Side-chain changes in a minibinder against a (2Fe-2S) ferredoxin domain

The binder covers a surface of helices and loops on a (2Fe-2S) ferredoxin domain-containing protein from Actinomycetes. Leucine, isoleucine and tyrosine side chains lie there among acidic residues, and the loops add some basic ones.

Target sequence: MAATPNAGLPCRIVVCRDCCCGTRKIRGVDHAAQTERLREAAPVRVSDCLDVCDQANVIVVQPSAEGRAAGGRPVWLGLVNDPAATEDVVSWVRAGGPGVAPVPEILDLYVFSPHKKRAAGGS

Starting minibinder, 89 residues: NNLPRSSPPFIKYFSLGMRLYILMNQTLEYNEDEDEDEEKAEKIEKMLKKLKKEGGKVSDELADFADFLLMENEKMRKIVEERKRLANQ

Structure prediction before any mutation:
């Protein structure tokens, strides 16, 4: 029943599939291959439309229990269309992911906010 | 200082530059948080300066490419800054 108290849930990766438009997604991307490579680093769930089609392909990296306890939050990555970007995600998750390892500078550039609301500290 | 375009170091730095160019366009497309967009543009500038230095050791073409991207990033930064002003109205 209970896992080890400190191990908790691992990092998890959510991969967005075609959005609600029902059209072909970004051309030239092998989503199955991307998903399988991500799965080597963490459990992967395939999600339906996340309402961010313009950012396809979208990947969300969710913190492990350890990462969440350290203040890590889910990280939304858009335009993850190159194998190099996938490799960056794999390396980051293997290093511990949100809250445990810093987002690499190049990968930080793929980060986007799916919500328009700002943090209260904007002023 | 002028390794061929087929060499792994050239491809690596050229691909990085292209990735940065695409991300600049994303910043312009999404106007969700002007402060975050401005910070992203500054981070991209930093990486482009490193690309110029390190890529330039591999090939002059990469240094020239980085200079082009720096000019594009400056244009983007001014657009983001103007949007930030308009958001204050």

All structures here are computed, as is the direction of each change in binding, and none has been checked by measurement. Each step alters the baseline, meaning the best design so far.

1. R19L, in the binder's first helix, is predicted to bind more weakly than the starting design. The arginine forms a salt bridge with target D88, rests against target I106 and Y110, and hydrogen-bonds to that tyrosine. Leucine offers neither charge nor a hydrogen-bonding group, a likely reason for the loss, although the variant cannot be placed reliably on the target.

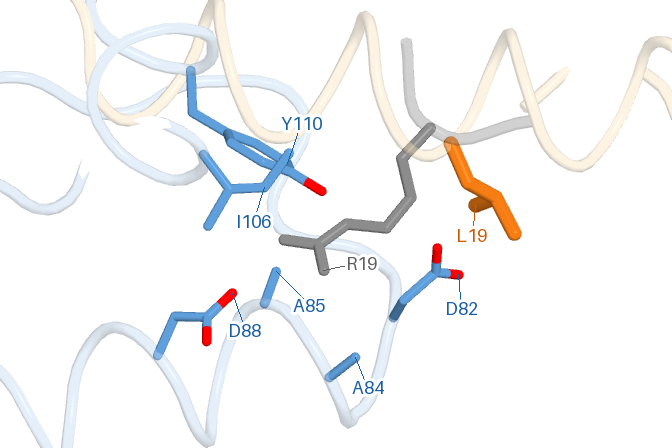
R19L near target D88, I106 and Y110, with the old side chain in gray, the new one in orange and target residues in blue. Dashes in these pictures mark polar contacts in a single prediction; the text follows the consensus of the predictions, so the two can differ.

2. With R19V, predicted binding is again weaker than the baseline's, and the binding geometry is uncertain. Valine is shorter than leucine and equally unable to pair with target D88. Hydrophobic character alone seems a poor substitute for arginine's reach and charge.

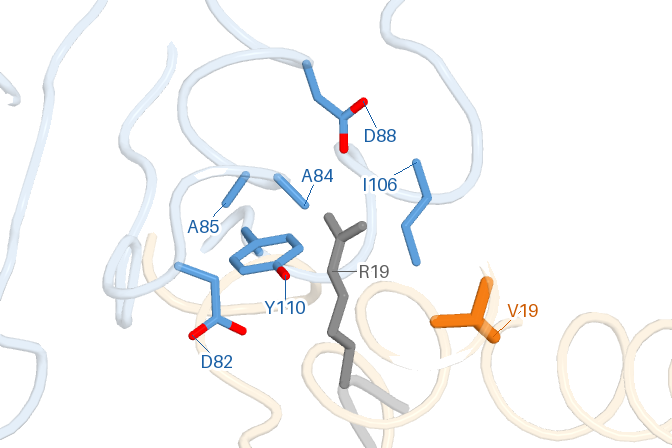
R19V with target D82, D88, I106 and Y110.

3. D33W and K40L together weaken predicted binding. Binder D33 lies in a loop and has no lasting partner, while K40, in the second helix, grazes target L109 and V111. These sparse contacts do not explain the loss, and with no dependable model of the new complex, neither change can be singled out.

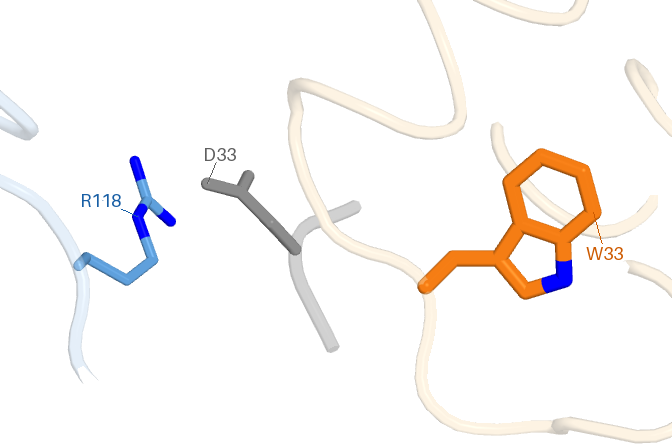
D33W with target R118.

4. The pair R19T and L23M is predicted to bind more weakly, and its position on the target is unresolved. Threonine cannot reproduce the salt bridge to target D88, while flexible methionine replaces a first-helix leucine seated against target L109 and Y110. Losing arginine may be enough, given steps 1 and 2, so the effect of methionine remains unknown.

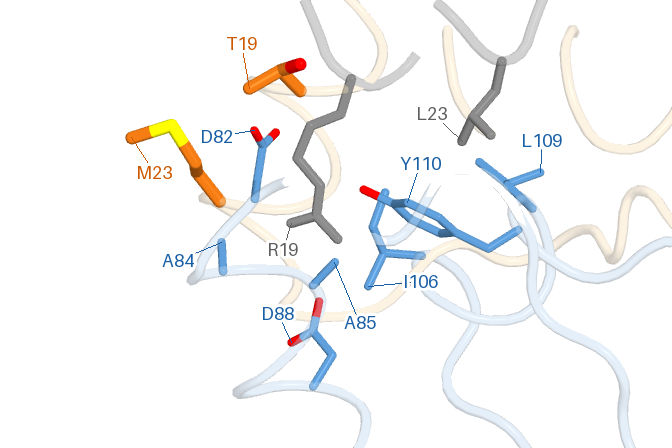
R19T and L23M with target D88, I106, L109 and Y110.

5. K43G, in the second helix, leaves predicted binding about the same. The salt bridge to target D108 disappears, and glycine only skims target L109. Elsewhere, binder Q26 gains hydrogen bonds to target N81 and the backbone of target L79, while binder R19 stops leaning on target Y110. Gains may offset losses, and the baseline stays.

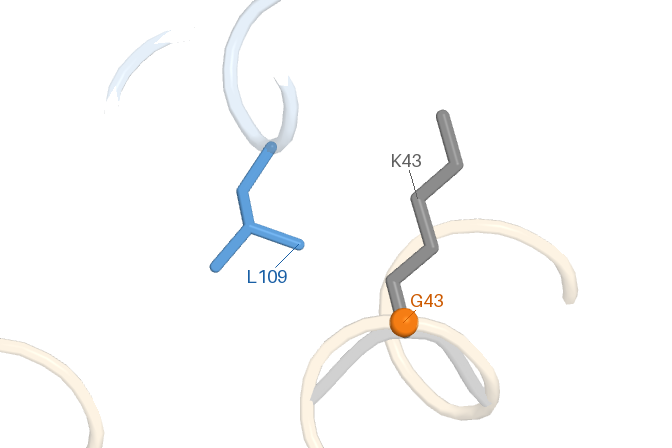
K43G with target L109.

6. Combining Q26A with D33Y makes no appreciable difference to predicted binding. In the first helix, alanine keeps glutamine's contact with target L79, and in the loop, tyrosine is as unengaged as aspartate. The binder shifts, bringing its E34 near the like-charged target D54. Neither change is kept.

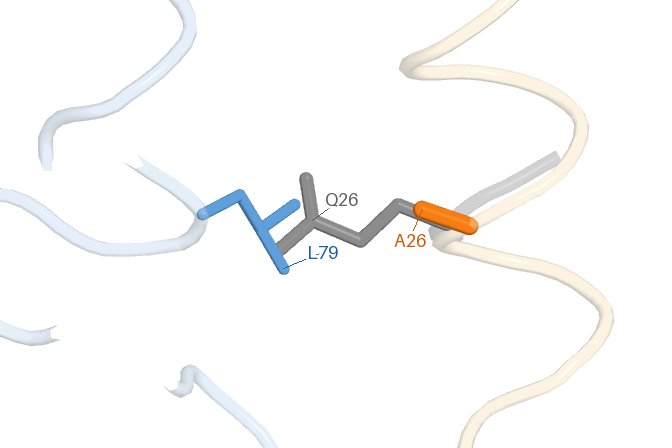
Q26A with target L79.

7. E32K, in the binder's loop, is predicted to bind more tightly. Glutamate has no stable contact, whereas lysine lightly touches target D54, so reversing the charge near this acid plausibly helps. Binder Y30 also gains contact with target L79, and binder K43 with target L109. This variant becomes the baseline.

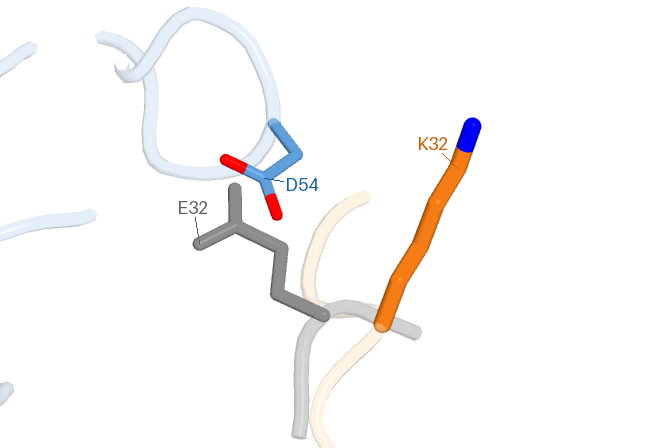
E32K with target D54.

8. R19G with K43Y is predicted to bind far more weakly. In the baseline, R19 forms salt bridges with target D82 and D88 and lies against A84 and I106, while K43 pairs with target D108 and touches L109. The variant has no trustworthy placement. Removing both positive charges from an acidic surface probably costs a good deal, and glycine may also loosen the helix.

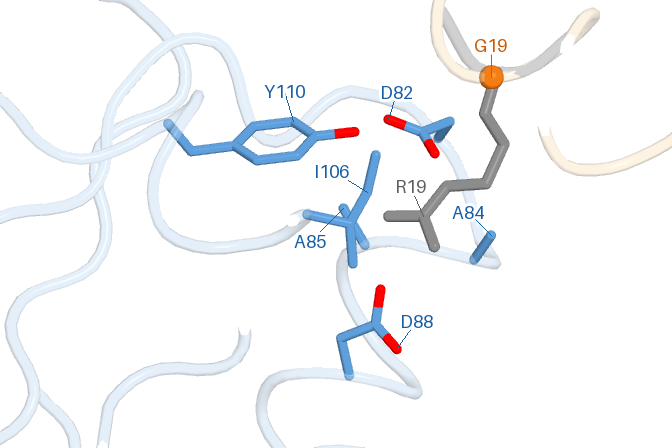
R19G with target D82, A84, D88 and I106.

9. Q26M is computed to bind about as well as the baseline and is not retained. Glutamine rests on target L79, whereas methionine only brushes target L79 and N81. A more hydrophobic side chain apparently finds little extra to bury here.

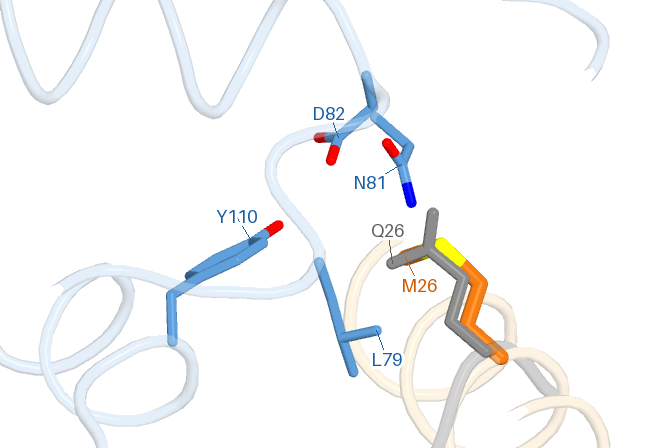
Q26M with target L79, N81, D82 and Y110.

10. After D33E and K40A, predicted binding is far weaker and the complex is poorly defined. Binder D33 makes only glancing contact with target K116, but K40 now lies against target L109 and hydrogen-bonds to its backbone. Since glutamate preserves the loop's charge, shortening the lysine is the likelier cause, though the pair does not prove it.

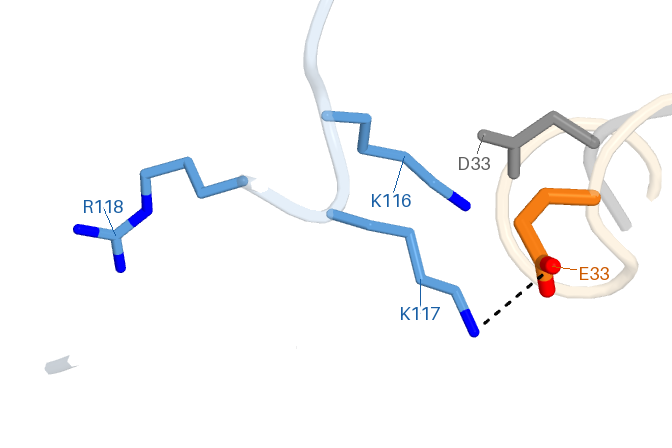
D33E with target K116, K117 and R118.

11. M47Y, in the second helix, tightens predicted binding and is carried forward. Tyrosine meets the same target residues as methionine, E105, I106 and L109, while binder K43 loses its contact with L109. The list of partners does not explain the gain, but a broad, rigid ring may cover this helical patch better.

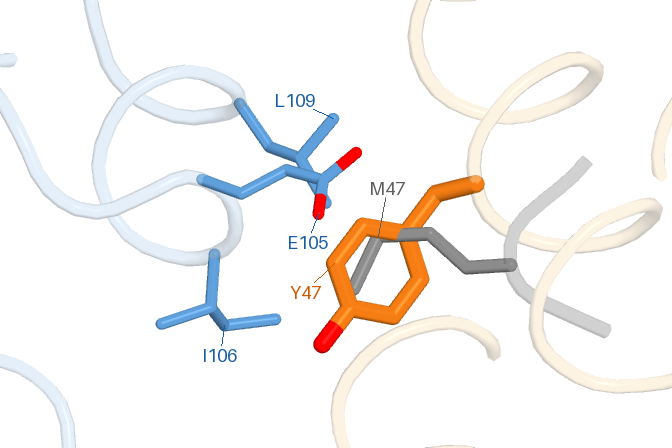
M47Y with target E105, I106 and L109.

12. Predicted binding is essentially unchanged by I44A. Both side chains barely reach target L109 from the second helix, so little seems to depend on their size. Binder K40 trades its hydrogen bond to the target L109 backbone for one to target Q55, binder K43 engages target D108 more closely, and binder Y30 leaves target L79. The baseline keeps isoleucine.

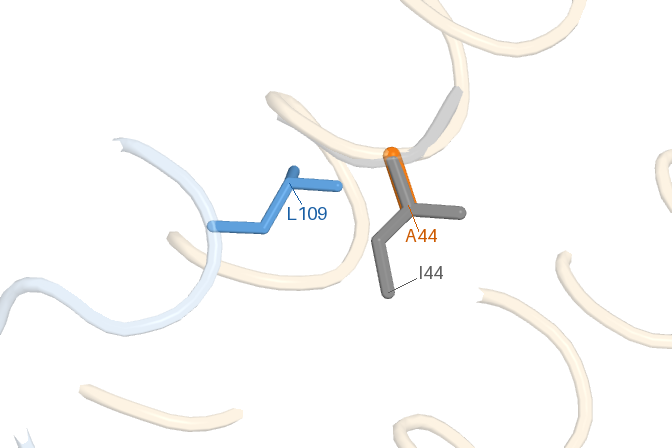
I44A with target L109.

13. L20V and I22K, both in the first helix, give a design predicted to bind more tightly. Leucine's contact with target L109 gives way to valine's light touch on I106 and L109, and position 22 has no consistent partner before or after. The gains appear elsewhere: binder E39 forms a salt bridge with target K116, and binder K43 hydrogen-bonds to the target D108 backbone, although binder Y30 loses target L79. The benefit may be indirect and cannot be assigned to either change. Both enter the baseline.

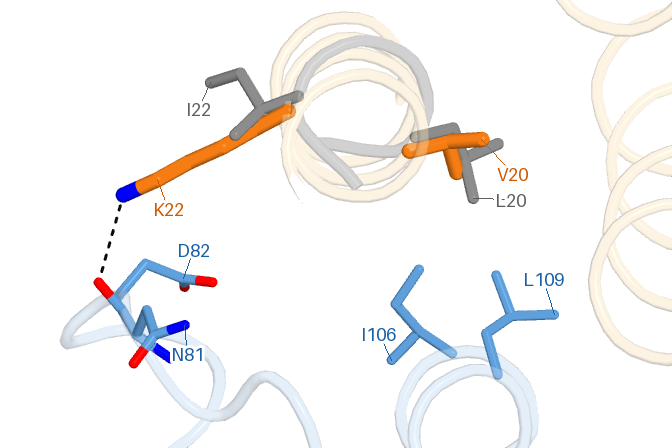
L20V and I22K with target N81, D82, I106 and L109.

14. L23V plus K40M is predicted to bind more weakly. Leucine spans target L79, L109 and Y110, but the shorter valine reaches only Y110. Methionine lies against target L109 without lysine's hydrogen bond to its backbone. The salt bridge from binder K43 to target D108 also goes, as do the contacts of binder E36 with target F112 and binder I44 with target L109. Either change could be responsible.

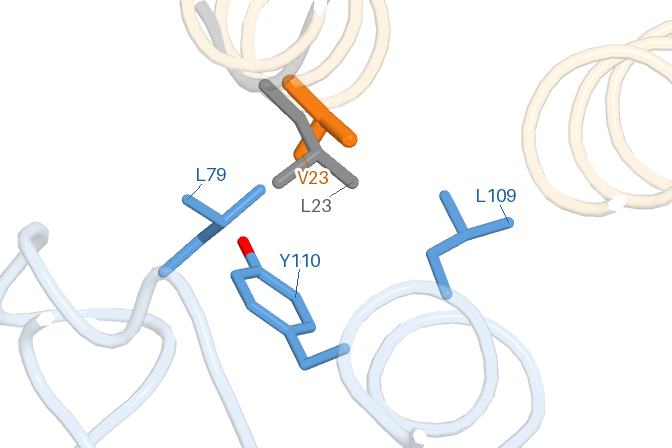
L23V with target L79, L109 and Y110.

15. With N31S and E39K, the binder is predicted to bind more tightly, and both changes are kept. In the loop, serine preserves asparagine's hydrogen bond to target Q55 and adds contact with target L79, while binder K32 gains a backbone-to-backbone hydrogen bond with target D54. In the second helix, E39K turns a salt bridge with target K116 into a meeting of like charges. Binder R19 also loses its hydrogen bond to target Y110. A better-seated loop may outweigh these costs, but neither change is tested alone.

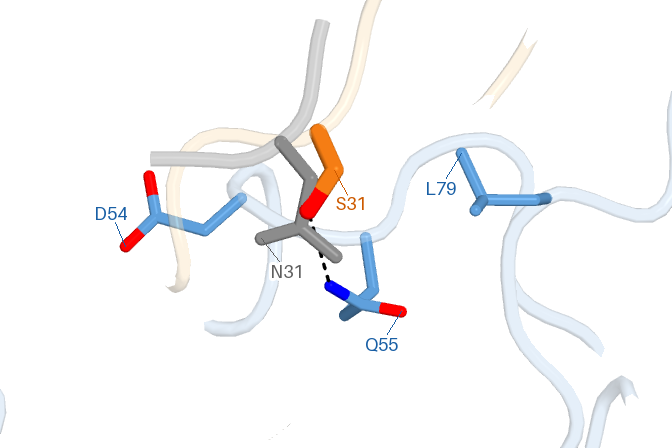
N31S with target D54, Q55 and L79.

16. Y30I with Y47N sharply weakens predicted binding and leaves no reliable bound arrangement. In the baseline, first-helix Y30 rests on target K25 and I26 and hydrogen-bonds to the backbone of K25 and R27, while Y47 covers target E105, I106 and L109. Isoleucine lacks the hydroxyl and asparagine the broad ring, so both may contribute.

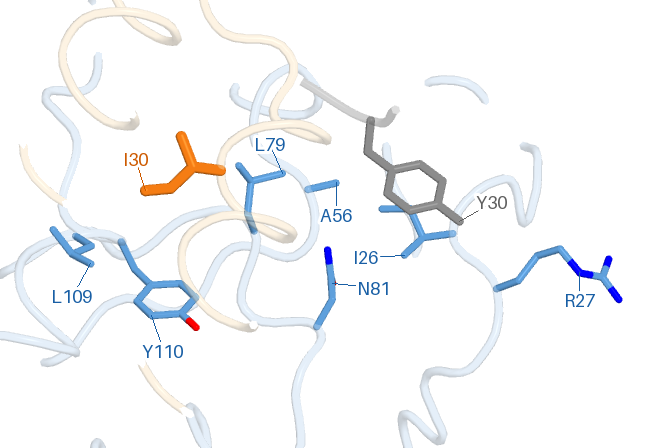
Y30I with target I26, R27, A56 and L79.

17. Q26N and T27I, in the first helix, leave predicted binding level with the baseline. Asparagine keeps glutamine's hydrogen bond to target N81, and isoleucine sits more fully against target L79 than threonine does. Binder K40 gains contact with target L79 and a hydrogen bond to the target V111 backbone. The added contacts bring no evident benefit, and the changes are not kept.

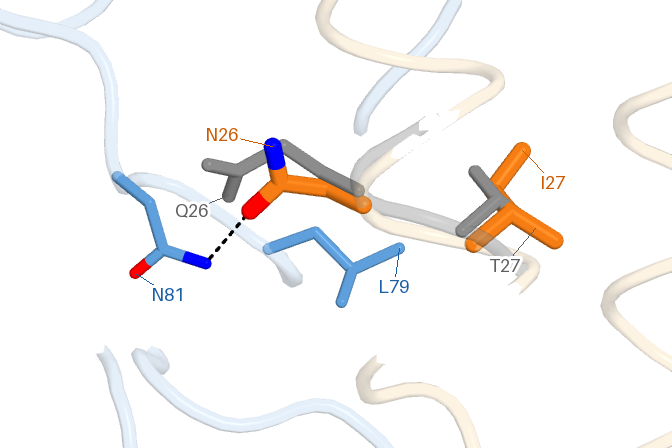
Q26N and T27I with target L79 and N81.

The best design is the baseline from step 15, carrying L20V, I22K, N31S, E32K, E39K and M47Y. It is predicted to bind far more tightly than the start, and its interface is modelled with confidence.

Final sequence: NNLPRSSPPFIKYFSLGMRVYKLMNQTLEYSKDEDEDEKKAEKIEKYLKKLKKEGGKVSDELADFADFLLMENEKMRKIVEERKRLANQ

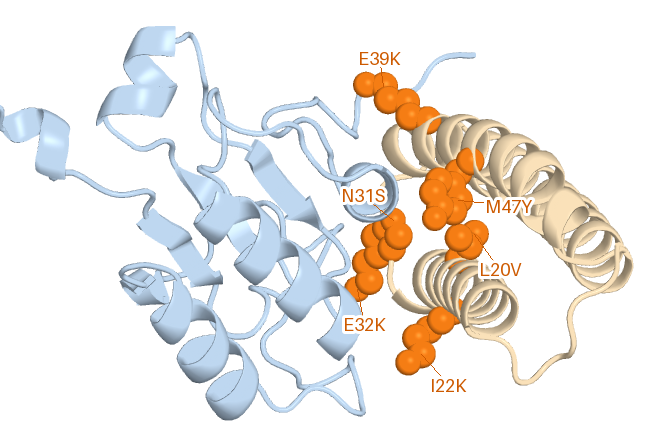
The whole final complex, with the target in pale blue, the binder in pale orange and side chains that differ from the start as orange spheres.

The predictions favor a binder that covers the target's hydrophobic L79, I106, L109 and Y110 and meets the surrounding acids with long, positive side chains. Leucine at binder position 23 and tyrosine at 47 supply much of the cover. Arginine at 19, paired with target D88, has the strongest support among the charges, since every variant lacking it fares worse. In the final model, binder K22, K43 and K50 also pair with target D82, D108 and E105 respectively, although K43 proves replaceable in the starting design.

Hydrogen bonds to the target's backbone appear useful too, which favors tyrosine at binder position 30 and lysine at 40, though both are replaced only alongside other changes. In the binder's loop, lysine is preferred to glutamate at 32, near target D54, and a small polar serine fits at 31. Binder positions 26 and 44 tolerate the substitutions tried. The predictions argue against short or uncharged residues at 19, against nonpolar replacements for K40, and against giving up the rings at 30 and 47 together.